Designing a minibinder for a TfoX/Sxy family protein

The target is a TfoX/Sxy family protein from an Actinomycetes bacterium.

Target sequence: MTDEPEAYRRLVEALLASDPAVSEAQMMGMPSLKLGSKMFGGLTGGHLVLRIGRGRAGELIESGRAKPFDPSGRDRPMKDWAMFPEPDDDWLALAEEAKGQTL

The starting binder, 92 residues long: MKDEFEDFEFDPEEFIDFILHFMRQAFKKFDKKSKNKKEKKKFRKIYEKYYKKIEKLSKSNLKSARRIAKKLLERFVKEIKKVLKKFKKKNQ

Folding the sequences together gives this model.
């Protein structure tokens, strides 16, 4: 049904199992993760995107661990978000960081 | 009919950026599928028109910006569908 990386499915299943306030939803066809009503992550184009805070996002981007998330494609990156283009075992830990910064 | 997008809480600027994202993804999908040069030109013209309108909202703190951006996305989709209907008739 979906072209989701296995790493994303593992991350989602772990979060749902460990935190009842986390839910999975679709935002206009985009797989998304919410804590309550607040989106903190999702998957677009096979890439994980996380709302991880502009300080942490900047660190991850500067170190090369993440790329800017530029949803318009016109050099307008979302400052509180980071994009992770390649599936990685640390996606769950990163998603936990994003969840922890979400009200 | 029901918009899942409205059930999410966003910072105001993030809402606009996600609207632009979905419009860009829709444009890319239709442009890639089209084999008609005139159709592609119309898609791009419509896309650029609505991108500019929505981009202006990202620079404002208007409480109504979410509602206006959603209406503009709806109009964008409507205009795209009109072009699709026009060129579909020519192929029948």
């Amino acid at each position: 049904m979906t072209d989701e990386p296995e790493a994303y499915r593992r991350l989602v299943e772990a979060l749902l199992a460990s935190d009842p306030a986390v839910s999975e939803a679709q935002m206009m066809g985009m797989p998304s993760l919410k804590l309550g009503s607040k989106m903190f992550g999702g998957l677009t184009g096979g890439h994980l995107v996380l709302r991880i805070g502009r300080g942490r996002a900047g660190e991850l981007i500067e170190s090369g661990r993440a790329k800017p998330f530029d949803p318009s494609g016109r050099d307008r990156p979302m400052k509180d978000w980071a994009m992770f283009p390649e599936p990685d075992d640390d996606w769950l830990a990163l998603a936990e960081e994003a969840k922890g910064q979400t009200l | 009919m029901k918009d899942e997008f409205e059930d999410f809480e966003f910072d105001p600027e993030e809402f606009i950026d996600f609207i632009l994202h979905f419009m860009r993804q829709a444009f890319k999908k239709f442009d890639k599928k089209s084999k008609n040069k005139k159709e592609k030109k119309k898609f791009r013209k419509i896309y650029e028109k609505y991108y500019k309108k929505i981009e202006k909202l990202s620079k404002s703190n208007l409480k109504s910006a979410r509602r206006i951006a959603k209406k503009l996305l709806e109009r964008f989709v409507k205009e795209i569908k009109k072009v699709l209907k026009k060129f579909k008739k020519k192929n029948q």

The target's site has a hydrophobic patch formed by M27, M28, M30, M39, F69, M78 and W81, along with the basic K38 and R51 and a loop carrying P71, S72, R74 and R76. Every structure and binding outcome here comes from computation rather than measurement.

Binder F18 lies against most of the patch, F22 touches target M27, M28 and M30, and E55 grazes target R76. With F to Y at position 18, F to L at 22 and E to D at 55, would the complex be more or less stable?

Result: Predicted to be less stable. No reliable bound arrangement emerges. The patch may resist an added hydroxyl or miss the ring at 22.

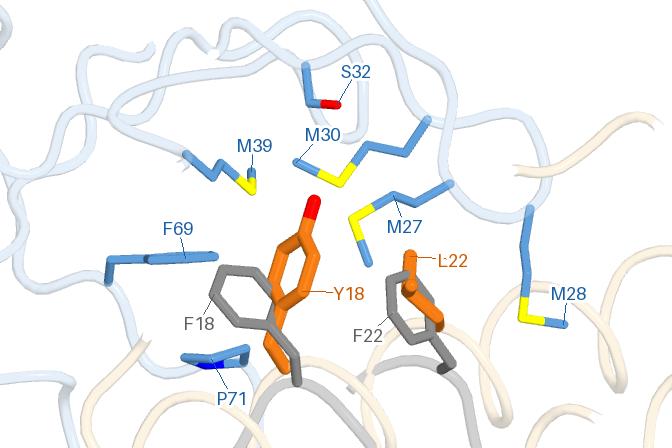
F to Y at 18 and F to L at 22 near target M27, M28 and M30, with old side chains gray, new ones orange and target residues blue. These views use one predicted model apiece and draw its polar contacts as dashes; a bond that most other predictions lack is treated as absent in the text.

Binder D17 pairs with target R76 and touches M78, while binder D31 and K52 have no lasting contacts. What would you anticipate from D to Y at position 17, D to S at 31 and K to D at 52?

Result: A predicted improvement, making this variant the reference, the design to beat. Y17 rests on target S72 and M78, and D52 and E55 form salt bridges with target R74. Aromatic packing and better charge matching may both contribute.

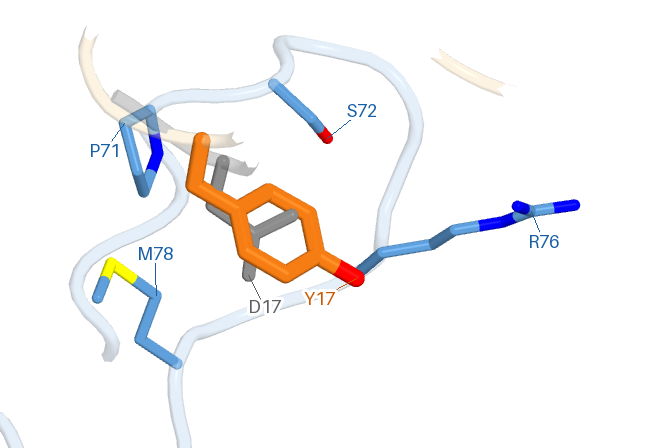
D to Y at 17 beside target S72, R76 and M78.

Binder E14 pairs with target R51, hydrogen bonds to W81 and touches M78. Binder F5 and R24 meet target M28 and G73, respectively. Is F to N at position 5, with E to R at 14 and R to Q at 24, an upgrade?

Result: No, a large predicted downgrade. The binder cannot be placed with confidence. Repulsion between R14 and target R51 is one plausible cause.

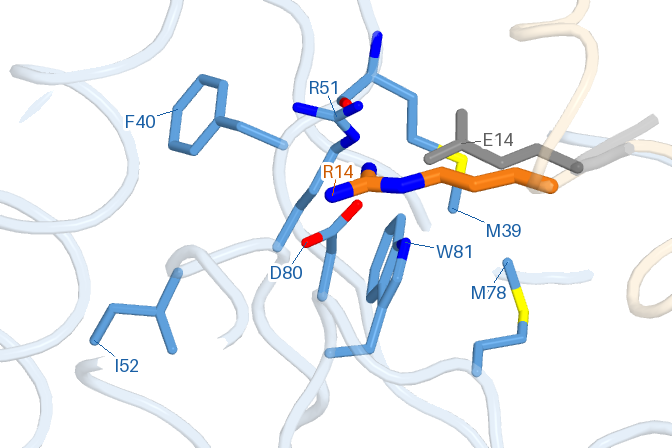
E to R at 14, overlaid on the reference pose, near target R51, M78 and W81.

Binder E4 touches target Q26, E9 bonds backbone to backbone with target S37, and Y51 lies on target R74 while bonding to the S72 backbone. How would E to D at positions 4 and 9, plus Y to L at 51, fare?

Result: Likely on par with the reference, which stays. D4 bonds to target Q26 and D9 adds a backbone bond to target K38. L51 still meets target R74, but D52 loses its salt bridge, so modelled gains and losses may cancel.

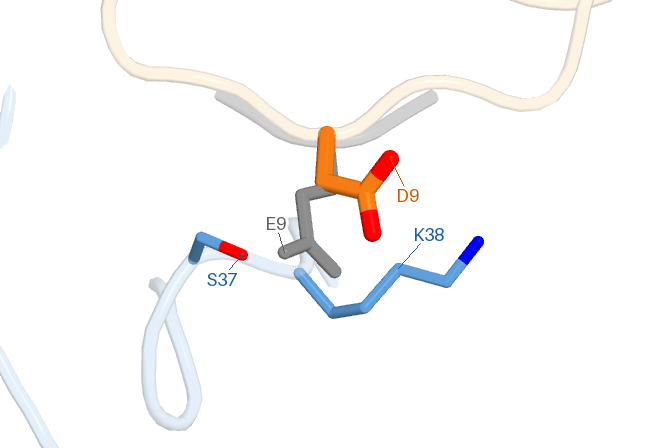
E to D at 9 beside target S37 and K38.

Binder F8 spreads over target A25, Q26, M27, S32, K34 and M39, while binder F5, E14 and R24 sit as before. Rank F to D at position 5, F to L at 8, E to L at 14 and R to E at 24 against the reference: which binds more strongly?

Result: The reference, by a wide predicted margin. The variant finds no dependable pose, perhaps because it gives up two rings and the acid facing target R51.

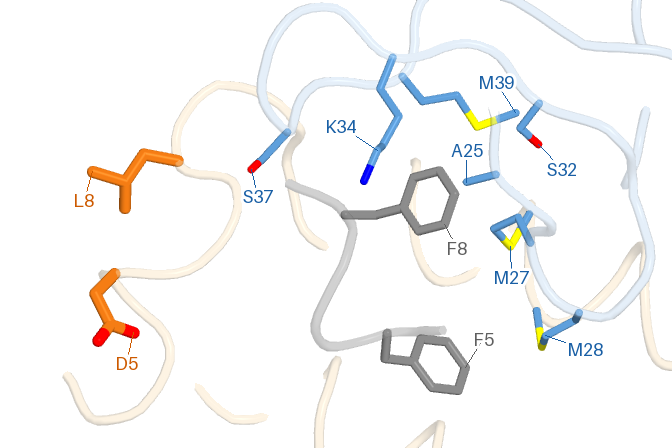
F to L at 8 and F to D at 5, overlaid on the reference pose, near target M27, M28 and M39.

Binder D7 skims target K34 and S37, Y17 touches target S72 and M78, and L20 also meets S72. Might D to M at position 7, Y to V at 17 and L to N at 20 make a weaker binder?

Result: Yes, weaker in the prediction. M7 gains a backbone bond to target K34 and V17 touches target P71 and M78, but N20 disengages and D52 loses target R74. Reduced packing along that target loop may be responsible.

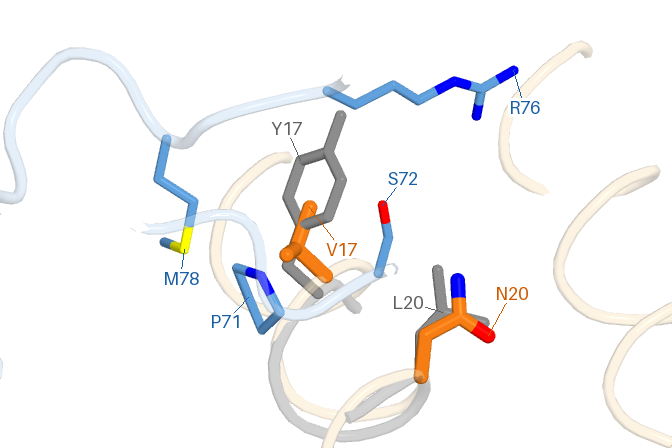
Y to V at 17 and L to N at 20 near target P71, S72 and M78.

Binder D7 and E9 sit by target S37, F18 occupies the patch, and E55 pairs with target R74 and R76. With D to Q at position 7, E to N at 9, F to D at 18 and E to H at 55, would the complex be more or less stable?

Result: Far less stable, as computed. No convincing complex forms. Burying a carboxylate among methionines is probably costly, though the other substitutions may contribute.

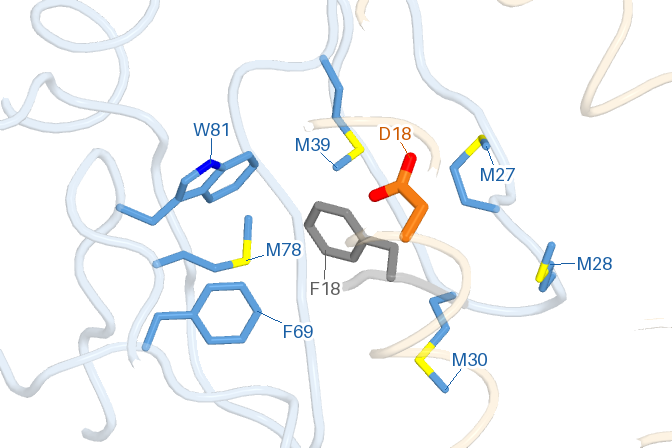
F to D at 18 among target M27, M30, M39, F69, M78 and W81.

Binder E9 holds target S37, L20 touches target S72, and E55 bridges both target loop arginines. What would you expect from E to D at position 9, L to I at 20 and E to M at 55?

Result: A modelled improvement, and the new reference. D9 adds contact with target K38, I20 keeps target S72, and M55 only brushes target R76. Binder E48 replaces D52 in pairing with target R74. These contacts single out no cause.

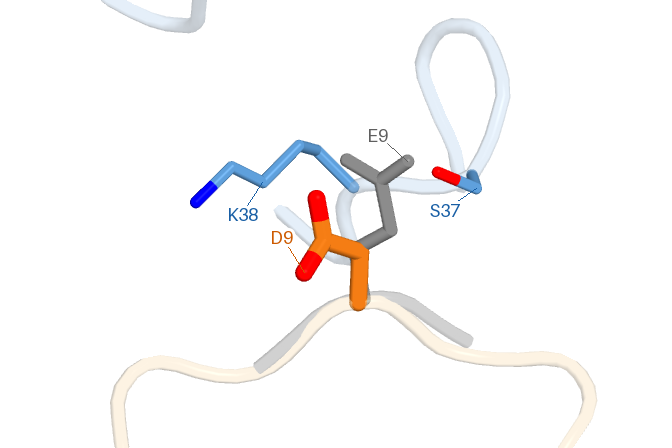
E to D at 9 with target S37 and K38.

Binder E14 still engages target R51, M78 and W81, and Y17 now lies against target P71, R76 and M78. Is E to W at position 14, with Y to F at 17, an upgrade?

Result: No, a steep predicted downgrade, without a trustworthy pose. Arginine, leucine and tryptophan at 14 all remove the salt bridge to target R51, a plausible shared cause, although none is tested alone.

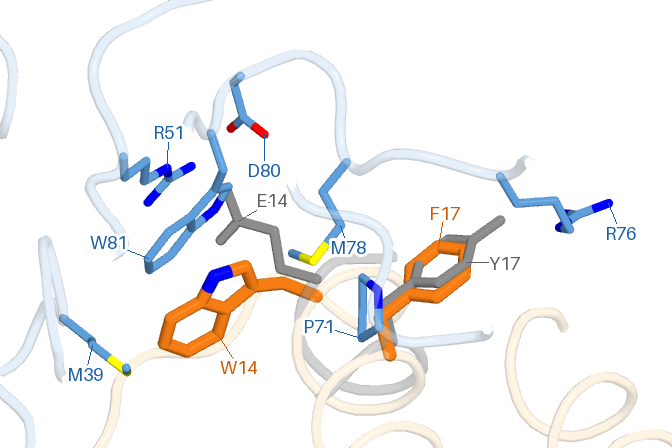
E to W at 14 and Y to F at 17 near target R51, P71, M78 and W81.

Binder F30, in the first helix, and S58, in the second, make no sustained target contact. How would F to Y at position 30 and S to L at 58 fare?

Result: Likely better, by prediction, so both carry forward. Neither new residue holds a target contact. Binder E4 gains a bond to the target Q26 backbone, but the contacts do not clearly explain the gain.

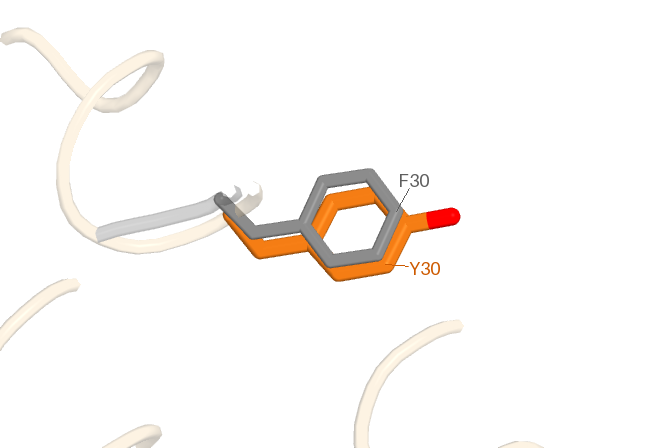
F to Y at 30, with no target residue near enough to draw.

Binder F18 touches target M27, M30, M39, F69, M78 and W81, and binder I20 meets target S72. Which binds more strongly, the reference or a variant with F to H at position 18 and I to V at 20?

Result: The reference is predicted to bind far more strongly. V20 keeps its contact, but H18 loses target M30, F69 and M78. A smaller, more polar ring probably suits this patch poorly.

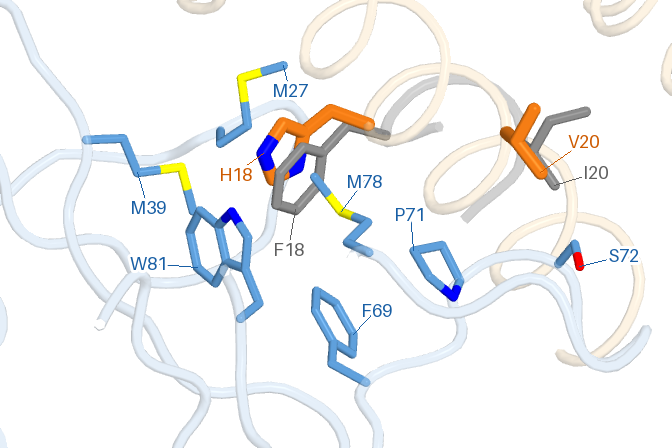
F to H at 18 and I to V at 20 near target M27, M39, S72 and W81.

Binder D9 touches target S37 and K38, R24 meets target S72, and Y51 lies on target S72 and R74. Could you say whether D to H at position 9, R to L at 24 and Y to D at 51 weaken binding?

Result: Yes, predicted binding is weaker. H9 loses target K38 and L24 only skims the target loop. D51 forms a salt bridge with target R74, apparently too little to offset the lost packing.

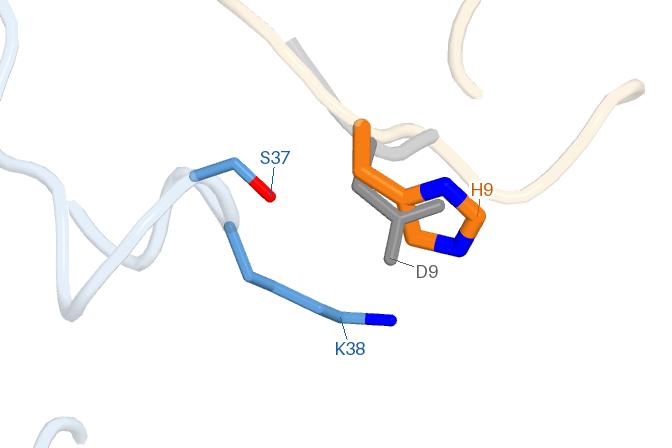
D to H at 9 beside target S37 and K38.

Binder D7 grazes target S37, F18 fills the patch, R24 touches target S72, and L73, in the third helix, meets target M28. With D to T at position 7, F to Y at 18, R to L at 24 and L to I at 73, would stability rise or fall?

Result: The modelled complex is far less stable, with no assured pose. Suspicion again falls on polarity at 18, which tyrosine, aspartate and histidine all add.

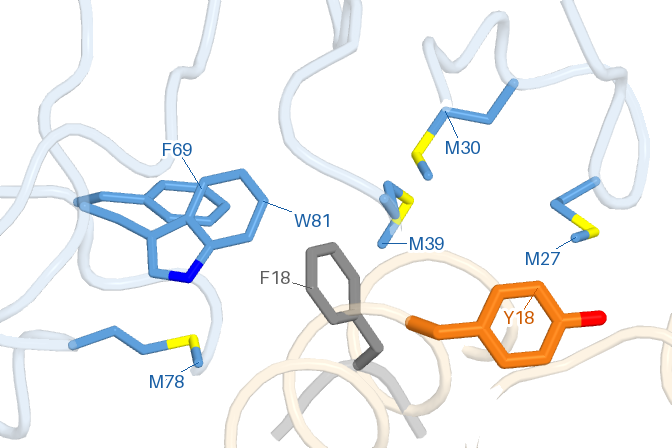
F to Y at 18 among target M27, M30, M39, F69, M78 and W81.

Binder L73 rests on target M28. What would you anticipate from L to I at position 73 alone?

Result: Essentially no predicted change, and the reference stays. I73 scarcely reaches target M28, suggesting that this contact matters little and that the previous decline owes more to the other substitutions.

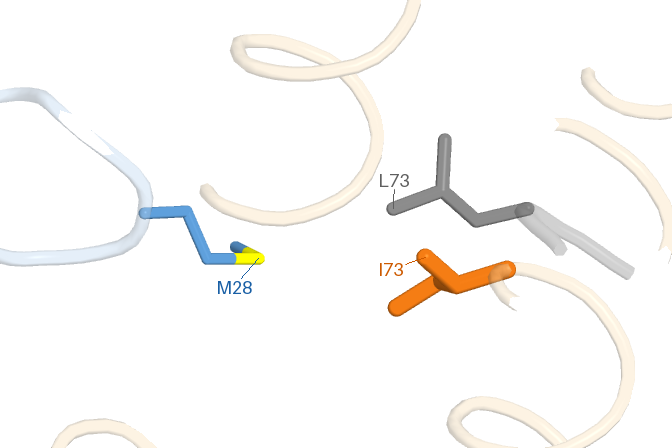
L to I at 73 beside target M28.

Binder Y51 lies against target S72 and R74. Is Y to L at position 51, by itself, an upgrade?

Result: Yes, a predicted upgrade, and it is kept. L51 retains target R74, while binder E4 and D7 gain hydrogen bonds to target M28 and K34, respectively. Leucine may suffice against the arginine's aliphatic stem, though why it wins is unclear. Its earlier tie involves different companion substitutions and another reference.

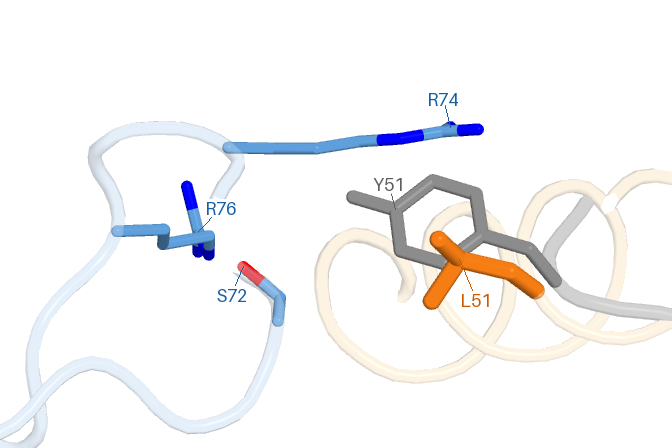
Y to L at 51 near target S72, R74 and R76.

Binder F22 now touches only target M28, K59 grazes target R76, and binder I54 and K82 have no lasting contacts. How would F to G at position 22, I to L at 54, K to D at 59 and K to A at 82 fare?

Result: Expected to beat the reference, which it replaces. D59 forms a salt bridge with target R76. G22 hardly reaches target M28, which binder L73 now contacts, while L54 and A82 remain unengaged. The charge reversal is a plausible contributor, but it is not isolated.

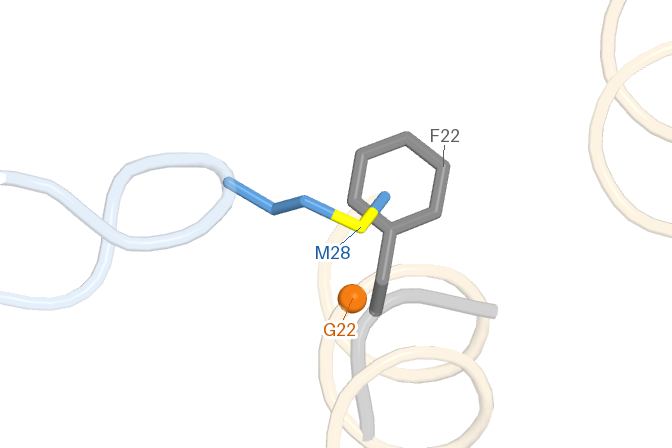
F to G at 22 beside target M28.

This last variant is the best overall, predicted to bind far better than the start. It carries D9, Y17, I20, G22, Y30, S31, L51, D52, L54, M55, L58, D59 and A82.

Final sequence: MKDEFEDFDFDPEEFIYFIIHGMRQAFKKYSKKSKNKKEKKKFRKIYEKYLDKLMKLLDSNLKSARRIAKKLLERFVKEIKAVLKKFKKKNQ

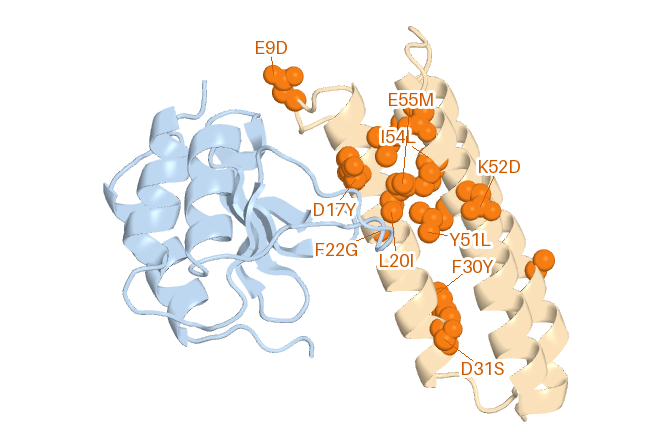
The final complex, with the target pale blue, the binder pale orange and side chains that differ from the start as orange spheres.

What does this target want? The predictions favor phenylalanine at binder position 18, on the methionine-rich patch, and glutamate at 14, facing target K38, R51 and W81. They also favor keeping the binder's opening loop, where F5, F8 and F10 cover target methionines and D9 bonds to the target S37 backbone.

Along the target loop from P71 to M78, the predictions favor packing from binder Y17, I20, L51 and M55, together with acids at 48, 52 and 59 to meet target R74 and R76. The ring at binder position 22 appears dispensable in the final setting. What to avoid is polarity at 18 or loss of the acid at 14: every variant with either is predicted to bind worse, though each carries other substitutions too.